Improving a minibinder against precorrin-2 dehydrogenase, one round at a time

The target is precorrin-2 dehydrogenase from Lachnospiraceae, an enzyme of siroheme synthesis; the chain used here may be only one of its domains. The binder is a 63-residue minibinder. Every structure, contact and gain or loss described below is a computed estimate, not a measurement.

Target sequence: MKKPFFPMFVDLSEKRIVIVGGGKVAARRACTLAAFASDILVASPEAEEEIHQLERDKVLKWYRGTYHESLLDKADIVLAATDDAALNEEVARCCRKRGILVNTSHKKELCDFYFPAVAIQGNVVAGITASGQDHAKARKAAGQIRLALKDLEKEDISTNE
Starting binder sequence: GNYTLEKLQDKQVGNIRTIAYVLFDDDDDDDYYILIIITFRKENGKWRIIKVEVEANGQTILQ

In silico complex, binder last:
């Protein structure tokens, strides 16, 4: 990759997000997005227990079924997060035709954006990616940044309002 | 998959020592990480574990 993607903070509070897939990746990303978005649909024939818990907590809605393209109606952002590369590519193709931003879990070349590792402390949000090039470095960096944010919280006692 | 455990920090202040590790499955996507923080206290010349914290993506899952 010649240049990295630009980090941008996006207001997701009124956006519709569709996650196609119900496995481990879908669950982790839904859990991360729960801190930022309120309209999350997970579409899959089966789902991990974490997704069921998020549905019970009213964090997301689960469509139990196989993918069909009408699930993308009014979506602002789509995550194609199945273990079926052909399905992920079909979802990405439909999104591109409709002008919907899409991330695929299997192929970075199909992504309009990367899904970052996230560290949150109070009002401070950090997103970390190695642009799909060095997964170990991205995770190490995220851990280091998380530790730094925890340390900053401890030092911020006297300025808490 | 193959797991990696890597030390990120080892700090000592007085009789308290804190060691932090990142843990991940090498085959998982790069937006998921586990942070393990172990706190020791020095007692009678030996370090004793007094706290273990585990976080997934910055959220505590064991304390």

In its modelled pose, the starting binder lays a small sheet against a helical stretch of the target running from H135 to D151. L8, A20, L35 and I37 of the binder gather around the target's L147, while E6, K11, E53 and E55 form salt bridges along the same stretch. A segment rich in aspartates, D25 to D31, faces the target's R28, R29 and R139. Next to it, Y33 reaches A117 and V118. Each round applies one or more mutations to the running best, which changes only when a variant is predicted to beat it.

The first round combines Q9G, F24H and Y33E. In the binder, Q9 lies against the target's L147, F24 against A136 and R139, and Y33 against A117, R139, A142 and G143, with a hydrogen bond to the backbone of V118. Mutant Q9G, F24H, Y33E; predicted target binding is greatly diminished. The model settles on no reliable pose, so there are no new contacts to read. Losing two large aromatic side chains at once may contribute, but the three mutations cannot be separated. The start remains the running best.

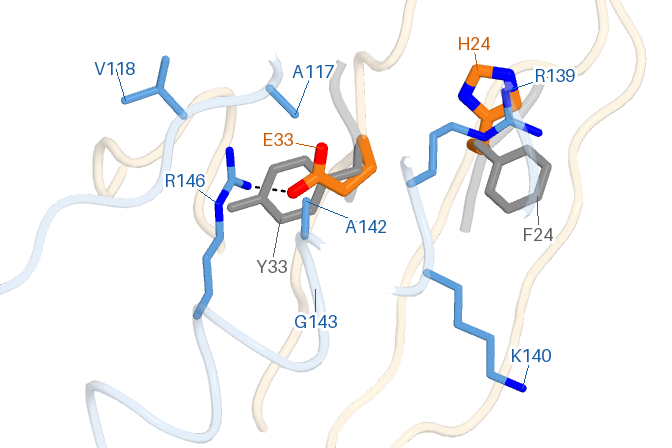
Binder mutations Y33E and F24H, with the old side chains in gray, the new ones in orange and target residues including A117, R139 and G143 in blue. Dashes in these pictures mark polar contacts in a single prediction; the text goes by what most predictions agree on, which may be fewer bonds.

The second round tries V22W, D26E and I37E. V22 touches the target's K140, D26 only grazes R139, and I37 rests on L147 and K150. What this variant does to predicted binding, relative to the running best, is reduce it. W22 covers both R139 and K140, E26 still grazes R139, and E37 gains a salt bridge with K150 but leaves L147. Trading an oily contact for a charged one may cost more than it returns, though the mutations came together. The start stays.

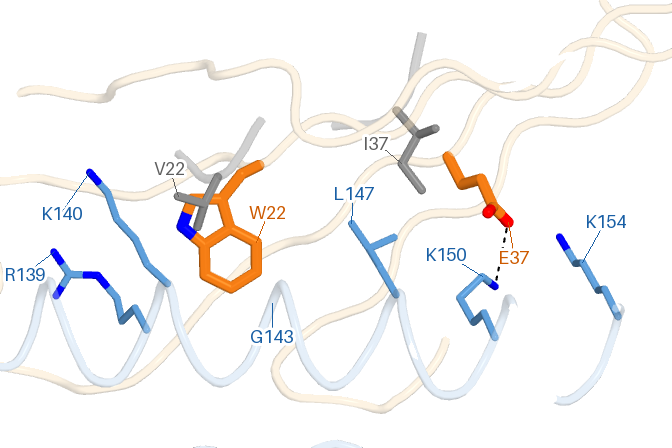
Binder mutations V22W and I37E near the target's R139, K140, L147 and K150.

The third round makes Y33T, E53Q and G58A. Y33 has the contacts described above, E53 forms a salt bridge with the target's K150, and G58, in a loop, makes a backbone hydrogen bond to R146. Relative to the running best, the triple mutant is predicted to bind worse. T33 keeps R139 and bonds to R146 but loses A117, A142, G143 and V118. Q53 merely grazes K150, and A58 touches I120 without the backbone bond. Threonine is probably too small to replace tyrosine's reach, but blame cannot be assigned. Nothing is carried forward.

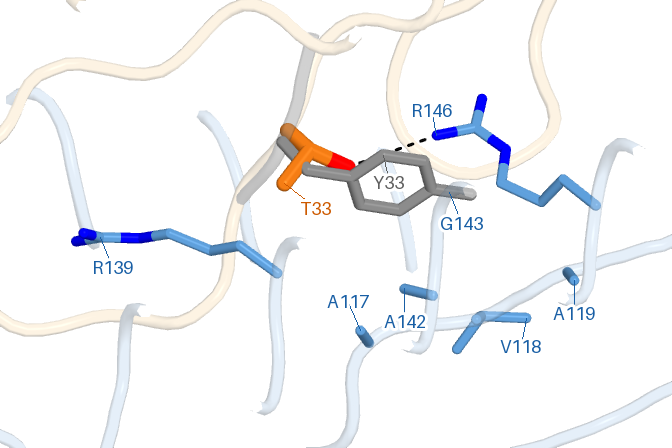
Binder mutation Y33T beside the target's A117, V118, R139 and R146.

The fourth round is a single mutation, F24K, on the second strand, where F24 covers the target's A136 and R139. In terms of binding the target, F24K presumably leaves the binder on par with the running best. K24 still lies along R139 despite the like charge, perhaps because lysine's long carbon chain offsets some of the repulsion. With no predicted gain, F24 is kept.

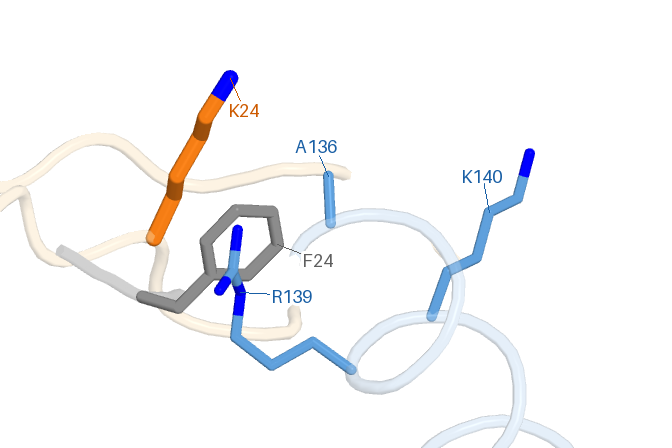
Binder mutation F24K near the target's A136, R139 and K140.

The fifth round returns to V22, which touches the target's K140, with V22E alone. Mutant V22E; predicted target binding is greatly diminished. E22 finds a salt bridge with R146, but the pose shifts, and the salt bridge between the binder's K11 and the target's D151 disappears. One new ionic contact does not seem to make up for this; a charge where an apolar side chain sat may disturb the packing. V22 remains.

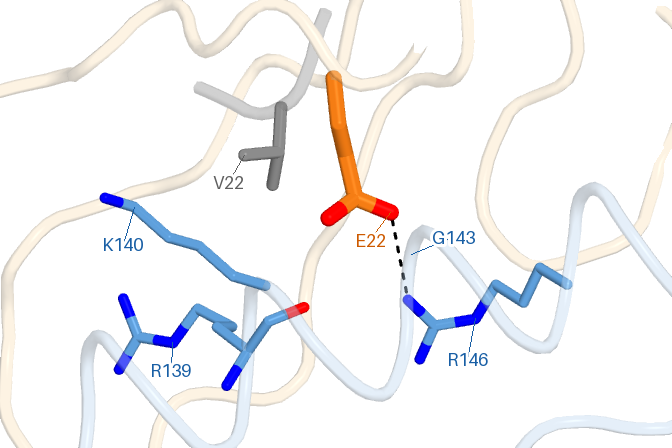
Binder mutation V22E near the target's R139, K140 and R146.

The sixth round joins A20N, Y32R and G58P. A20 touches the target's L147, Y32 lies on R28, and G58 makes its backbone bond to R146. What this variant does to predicted binding, relative to the running best, is reduce it sharply. N20 still touches L147. R32 stays on R28 and adds a backbone bond to R139, while P58 only grazes T32, V118 and I120, and the pose shifts. Placing arginine against arginine is an unfavorable charge pairing, and may be part of the trouble. The start survives again.

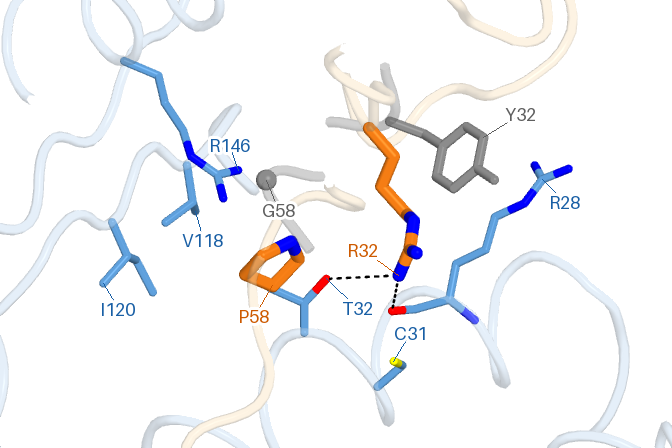
Binder mutations Y32R and G58P around the target's R28, T32, I120 and R146.

The seventh round is D28S, in the acidic loop. D28 pairs with the target's R28 in a salt bridge and makes a backbone hydrogen bond to R139. Relative to the running best, D28S is predicted to bind better. S28 keeps a hydrogen bond to R28 and the backbone bond to R139. Removing one negative charge from a crowded run of aspartates may ease their mutual repulsion. S28 is carried forward in the new running best.

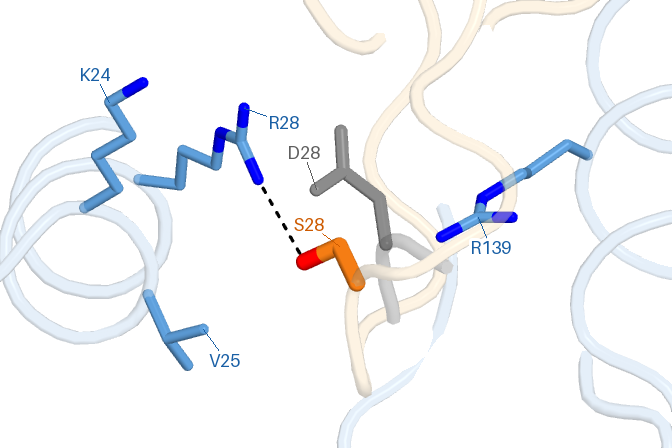
Binder mutation D28S near the target's K24, V25, R28 and R139.

The eighth round adds S28Q, D30P and Q59W. S28 has the bonds just described; D30 now touches the target's V25, forms salt bridges with R28 and R139, and makes a backbone bond to R139; Q59 grazes C31, T32 and A35. In terms of binding the target, the triple mutant is presumably inferior to the running best. Q28 and W59 hold no steady contact, and P30 touches only H135. Proline cannot form the salt bridges aspartate did, a likely but unisolated cost. The D28S design stays.

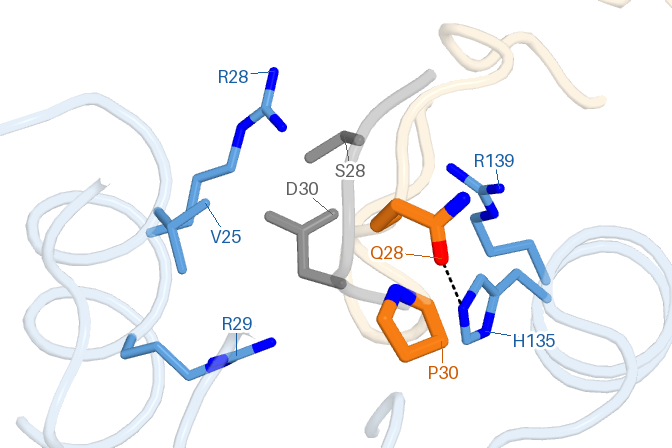
Binder mutations D30P and S28Q near the target's V25, R28, H135 and R139.

The ninth round combines F24Y, S28D and D29P. F24 covers the target's A136, R139 and K140, S28 bonds to R28 and R139, and D29 touches S105. Mutant F24Y, S28D, D29P; predicted target binding is greatly diminished. Y24 stays on R139 and bonds to it, D28 forms salt bridges with R28 and R29, and P29 touches H135 and makes a backbone bond to R139. Yet the pose shifts, and the K11 salt bridge to D151 is lost. The local contacts look good, so they do not explain the size of the drop. The running best is unchanged.

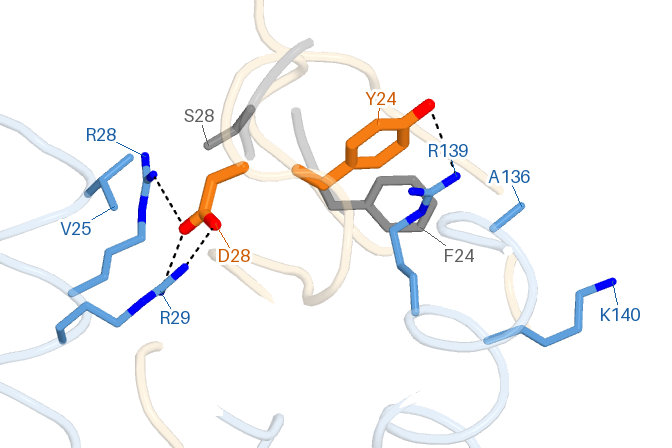
Binder mutations S28D and F24Y near the target's R28, R29, R139 and K140.

The tenth round is G58E alone; G58 grazes the target's V118, I120 and R146. What G58E does to predicted binding, relative to the running best, is reduce it. E58 merely grazes C31, T32, I120 and R146, while the neighboring N57 loses its bond to the backbone of V118 and E53 its salt bridge with K150. The larger, charged side chain probably crowds a spot that suits glycine. G58 stays.

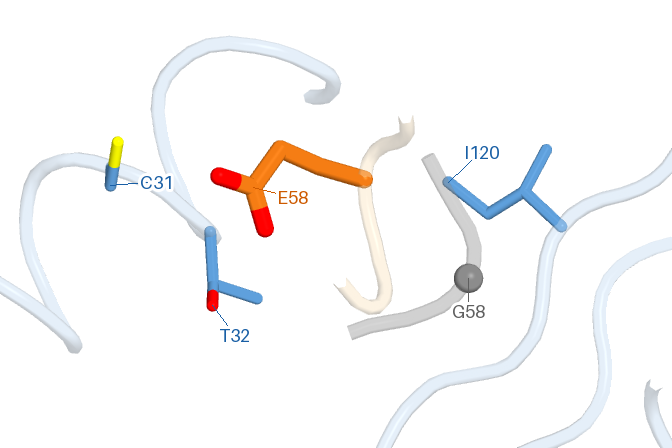
Binder mutation G58E near the target's C31, T32 and I120, with the old binder laid onto the new pose.

The eleventh round is D25S, at the end of the second strand, where D25 makes a backbone hydrogen bond to the target's R139. Relative to the running best, D25S is predicted to bind far worse. S25 only grazes R139, and S28 loses its bond to R28. Serine removes a negative charge close to basic residues, which may matter here even though the same swap helped at position 28. D25 is retained.

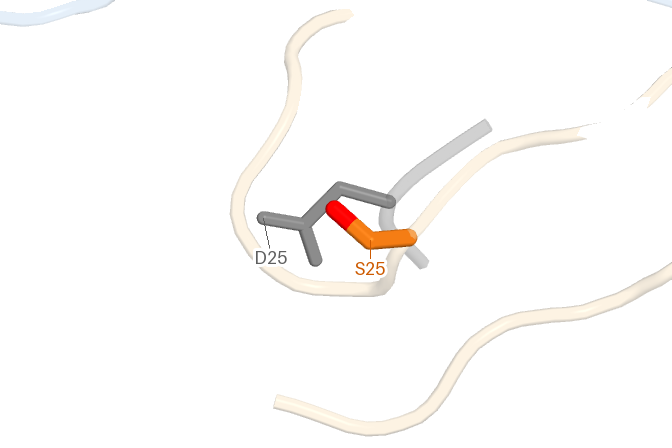
Binder mutation D25S, with no target residue close enough to be drawn.

The twelfth round makes Q9F, K11Y and S28E. Q9 touches the target's L147, K11 forms a salt bridge with D151, and S28 bonds to R28 and R139. In terms of binding the target, this variant is presumably far inferior to the running best. F9 still touches L147 and E28 forms a salt bridge with R28, keeping the backbone bond to R139, but Y11 has no steady contact. Tyrosine cannot replace lysine's charge opposite D151, one plausible cost among three changes. None is kept.

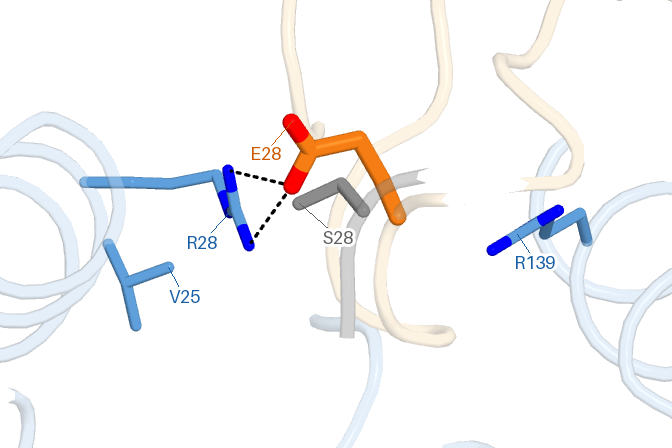
Binder mutation S28E near the target's V25, R28 and R139.

The thirteenth round changes D29V, D30Q and Y32D together. D29 touches the target's S105; D30 holds V25, R28 and R139; Y32 lies on R28 with a backbone bond to R139. Mutant D29V, D30Q, Y32D; predicted target binding is diminished. V29 touches S105 and H106, Q30 moves to R29 and F115 while keeping a backbone bond to R139, and D32 forms salt bridges with R28 and R29. Neutral glutamine cannot supply D30's salt bridges, which may outweigh the new contacts. The running best holds.

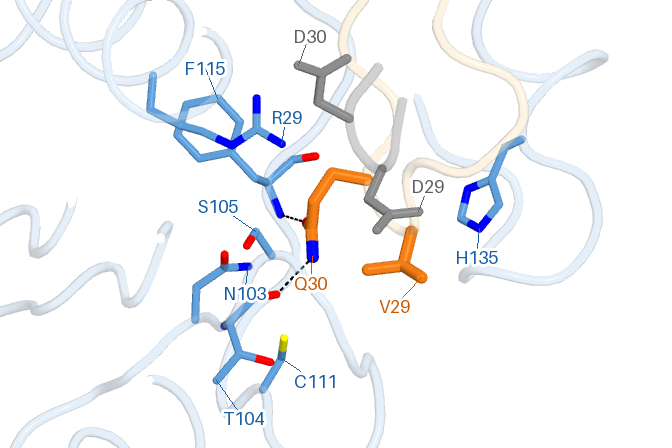
Binder mutations D30Q and D29V near the target's R29, S105, F115 and H135.

The fourteenth round isolates F24Y; F24 covers the target's A136, R139 and K140. What F24Y does to predicted binding, relative to the running best, is essentially nothing. Y24 keeps A136 and R139 but leaves K140. Both side chains are aromatic and similar in size, which probably explains the tie. It also suggests that F24Y alone did not cause the earlier large loss. F24 stays.

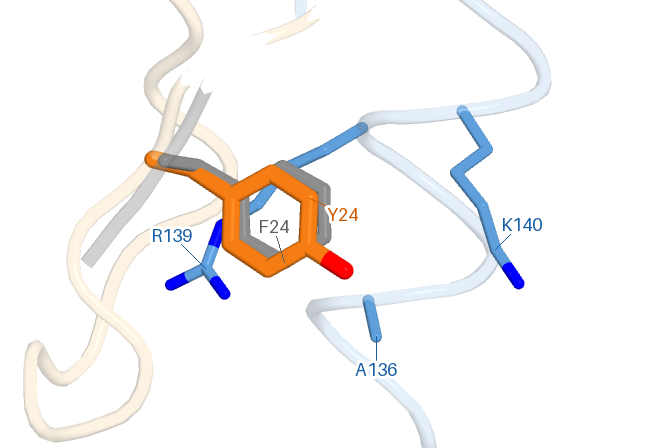
Binder mutation F24Y near the target's A136, R139 and K140.

The fifteenth round brings G14K, V22L and Q59I. G14 has no steady target contact, V22 grazes R139 and K140, and Q59 grazes C31, T32 and A35. Relative to the running best, the triple mutant is predicted to bind better. L22 now rests firmly on R139 and K140, I59 settles on A35, and K14 still touches nothing. Larger apolar side chains may fill the spots at 22 and 59 better, though no variant separates the three. All are carried forward.

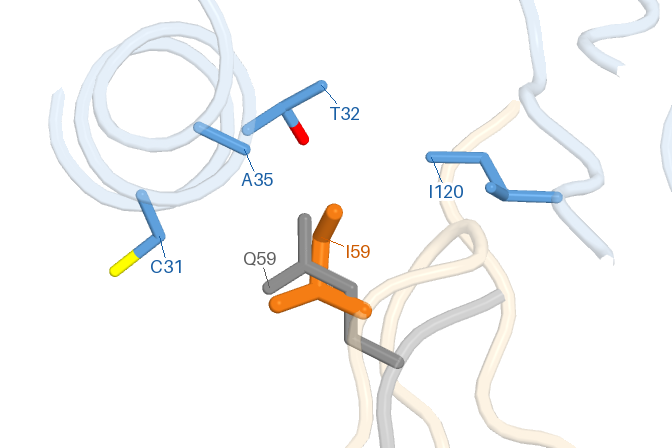
Binder mutation Q59I near the target's C31, T32, A35 and I120.

The sixteenth round tries Y3R, F24L and L35I. Y3 bonds to the target's R28, F24 covers R139, and L35 lies on R146. In terms of binding the target, this variant is presumably inferior to the running best. R3 has no steady contact, L24 only grazes R139, I35 touches G143 and R146, and the pose shifts. An arginine at position 3 would face like charge at R28, a possible reason. All three mutations are dropped.

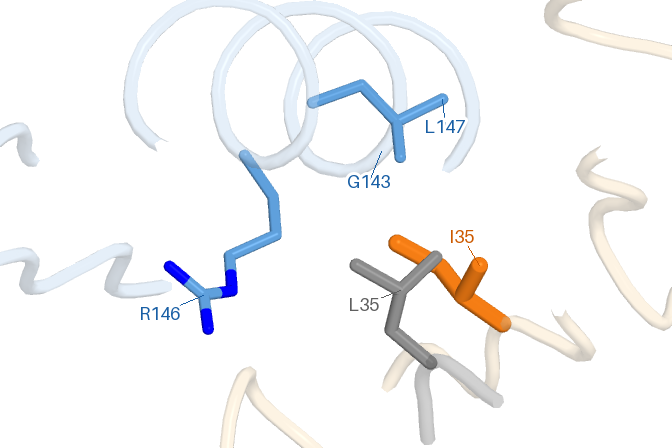
Binder mutation L35I near the target's G143, R146 and L147.

The seventeenth round makes E6R, F24L and D31A. E6 forms a salt bridge with the target's K140, F24 covers R139, and D31 touches A117 and A138 and bonds to H135. Mutant E6R, F24L, D31A; predicted target binding is diminished. R6 sits near K140 with like charge, L24 grazes R139, A31 moves to F115, and the pose shifts. Reversing the charge opposite K140 is a likely cost, though not an isolated one. The running best stands.

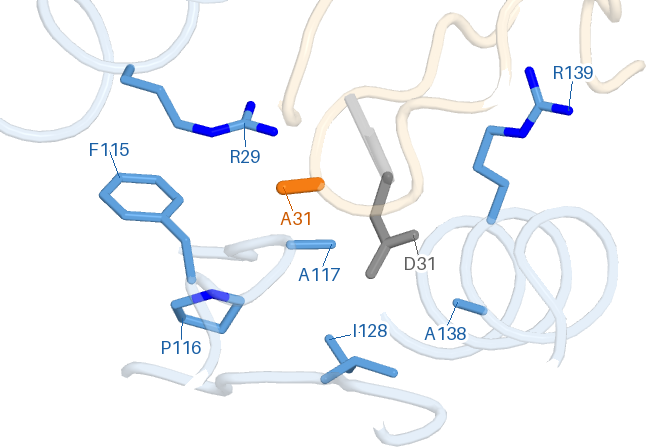
Binder mutation D31A near the target's F115, A117, A138 and R139.

The best design overall is therefore the one from the fifteenth round, carrying D28S, G14K, V22L and Q59I. It is predicted to bind far better than the start.

Final binder sequence: GNYTLEKLQDKQVKNIRTIAYLLFDDDSDDDYYILIIITFRKENGKWRIIKVEVEANGITILQ

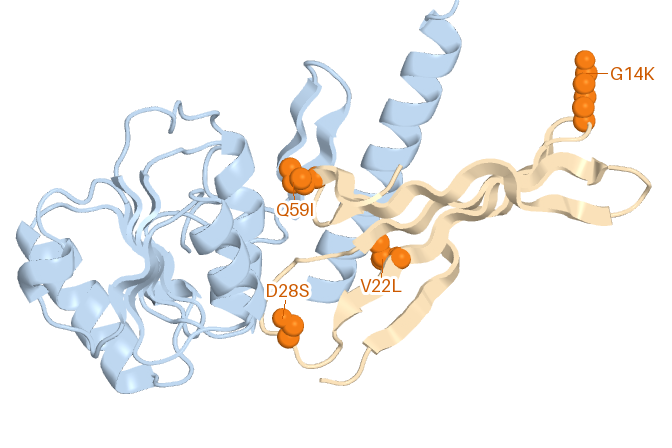
The whole final complex, with the target in pale blue, the binder in pale orange and the side chains that differ from the start as orange spheres.

What does this target want from a binder? The surface it offers is strongly basic with oily patches between, and the predictions favor answering both. Acids seem to suit positions 6, 25 and 30, facing K140, R28 and R139; the case is clearest at 25, where serine alone was costly. More acid is not always better: at position 28, small, polar serine is predicted to beat aspartate, and larger or charged replacements for it appeared only in losing combinations. Position 22 favors an apolar side chain, with leucine in the best design and glutamate alone a large predicted loss; tryptophan's part in a losing set is unresolved. Position 24 is forgiving, since lysine and tyrosine each match phenylalanine, while leucine was tried only in losing sets. The predictions also favor keeping Y33, which spans A117 to A142, though it changed only in combinations, and glycine at 58, where glutamate alone was worse. Lysine at 11 pairs with D151, and isoleucine at 59 may help against A35, though both rest on combined changes. Above all, avoid trusting a single new salt bridge: several variants gained one and were still predicted to bind worse.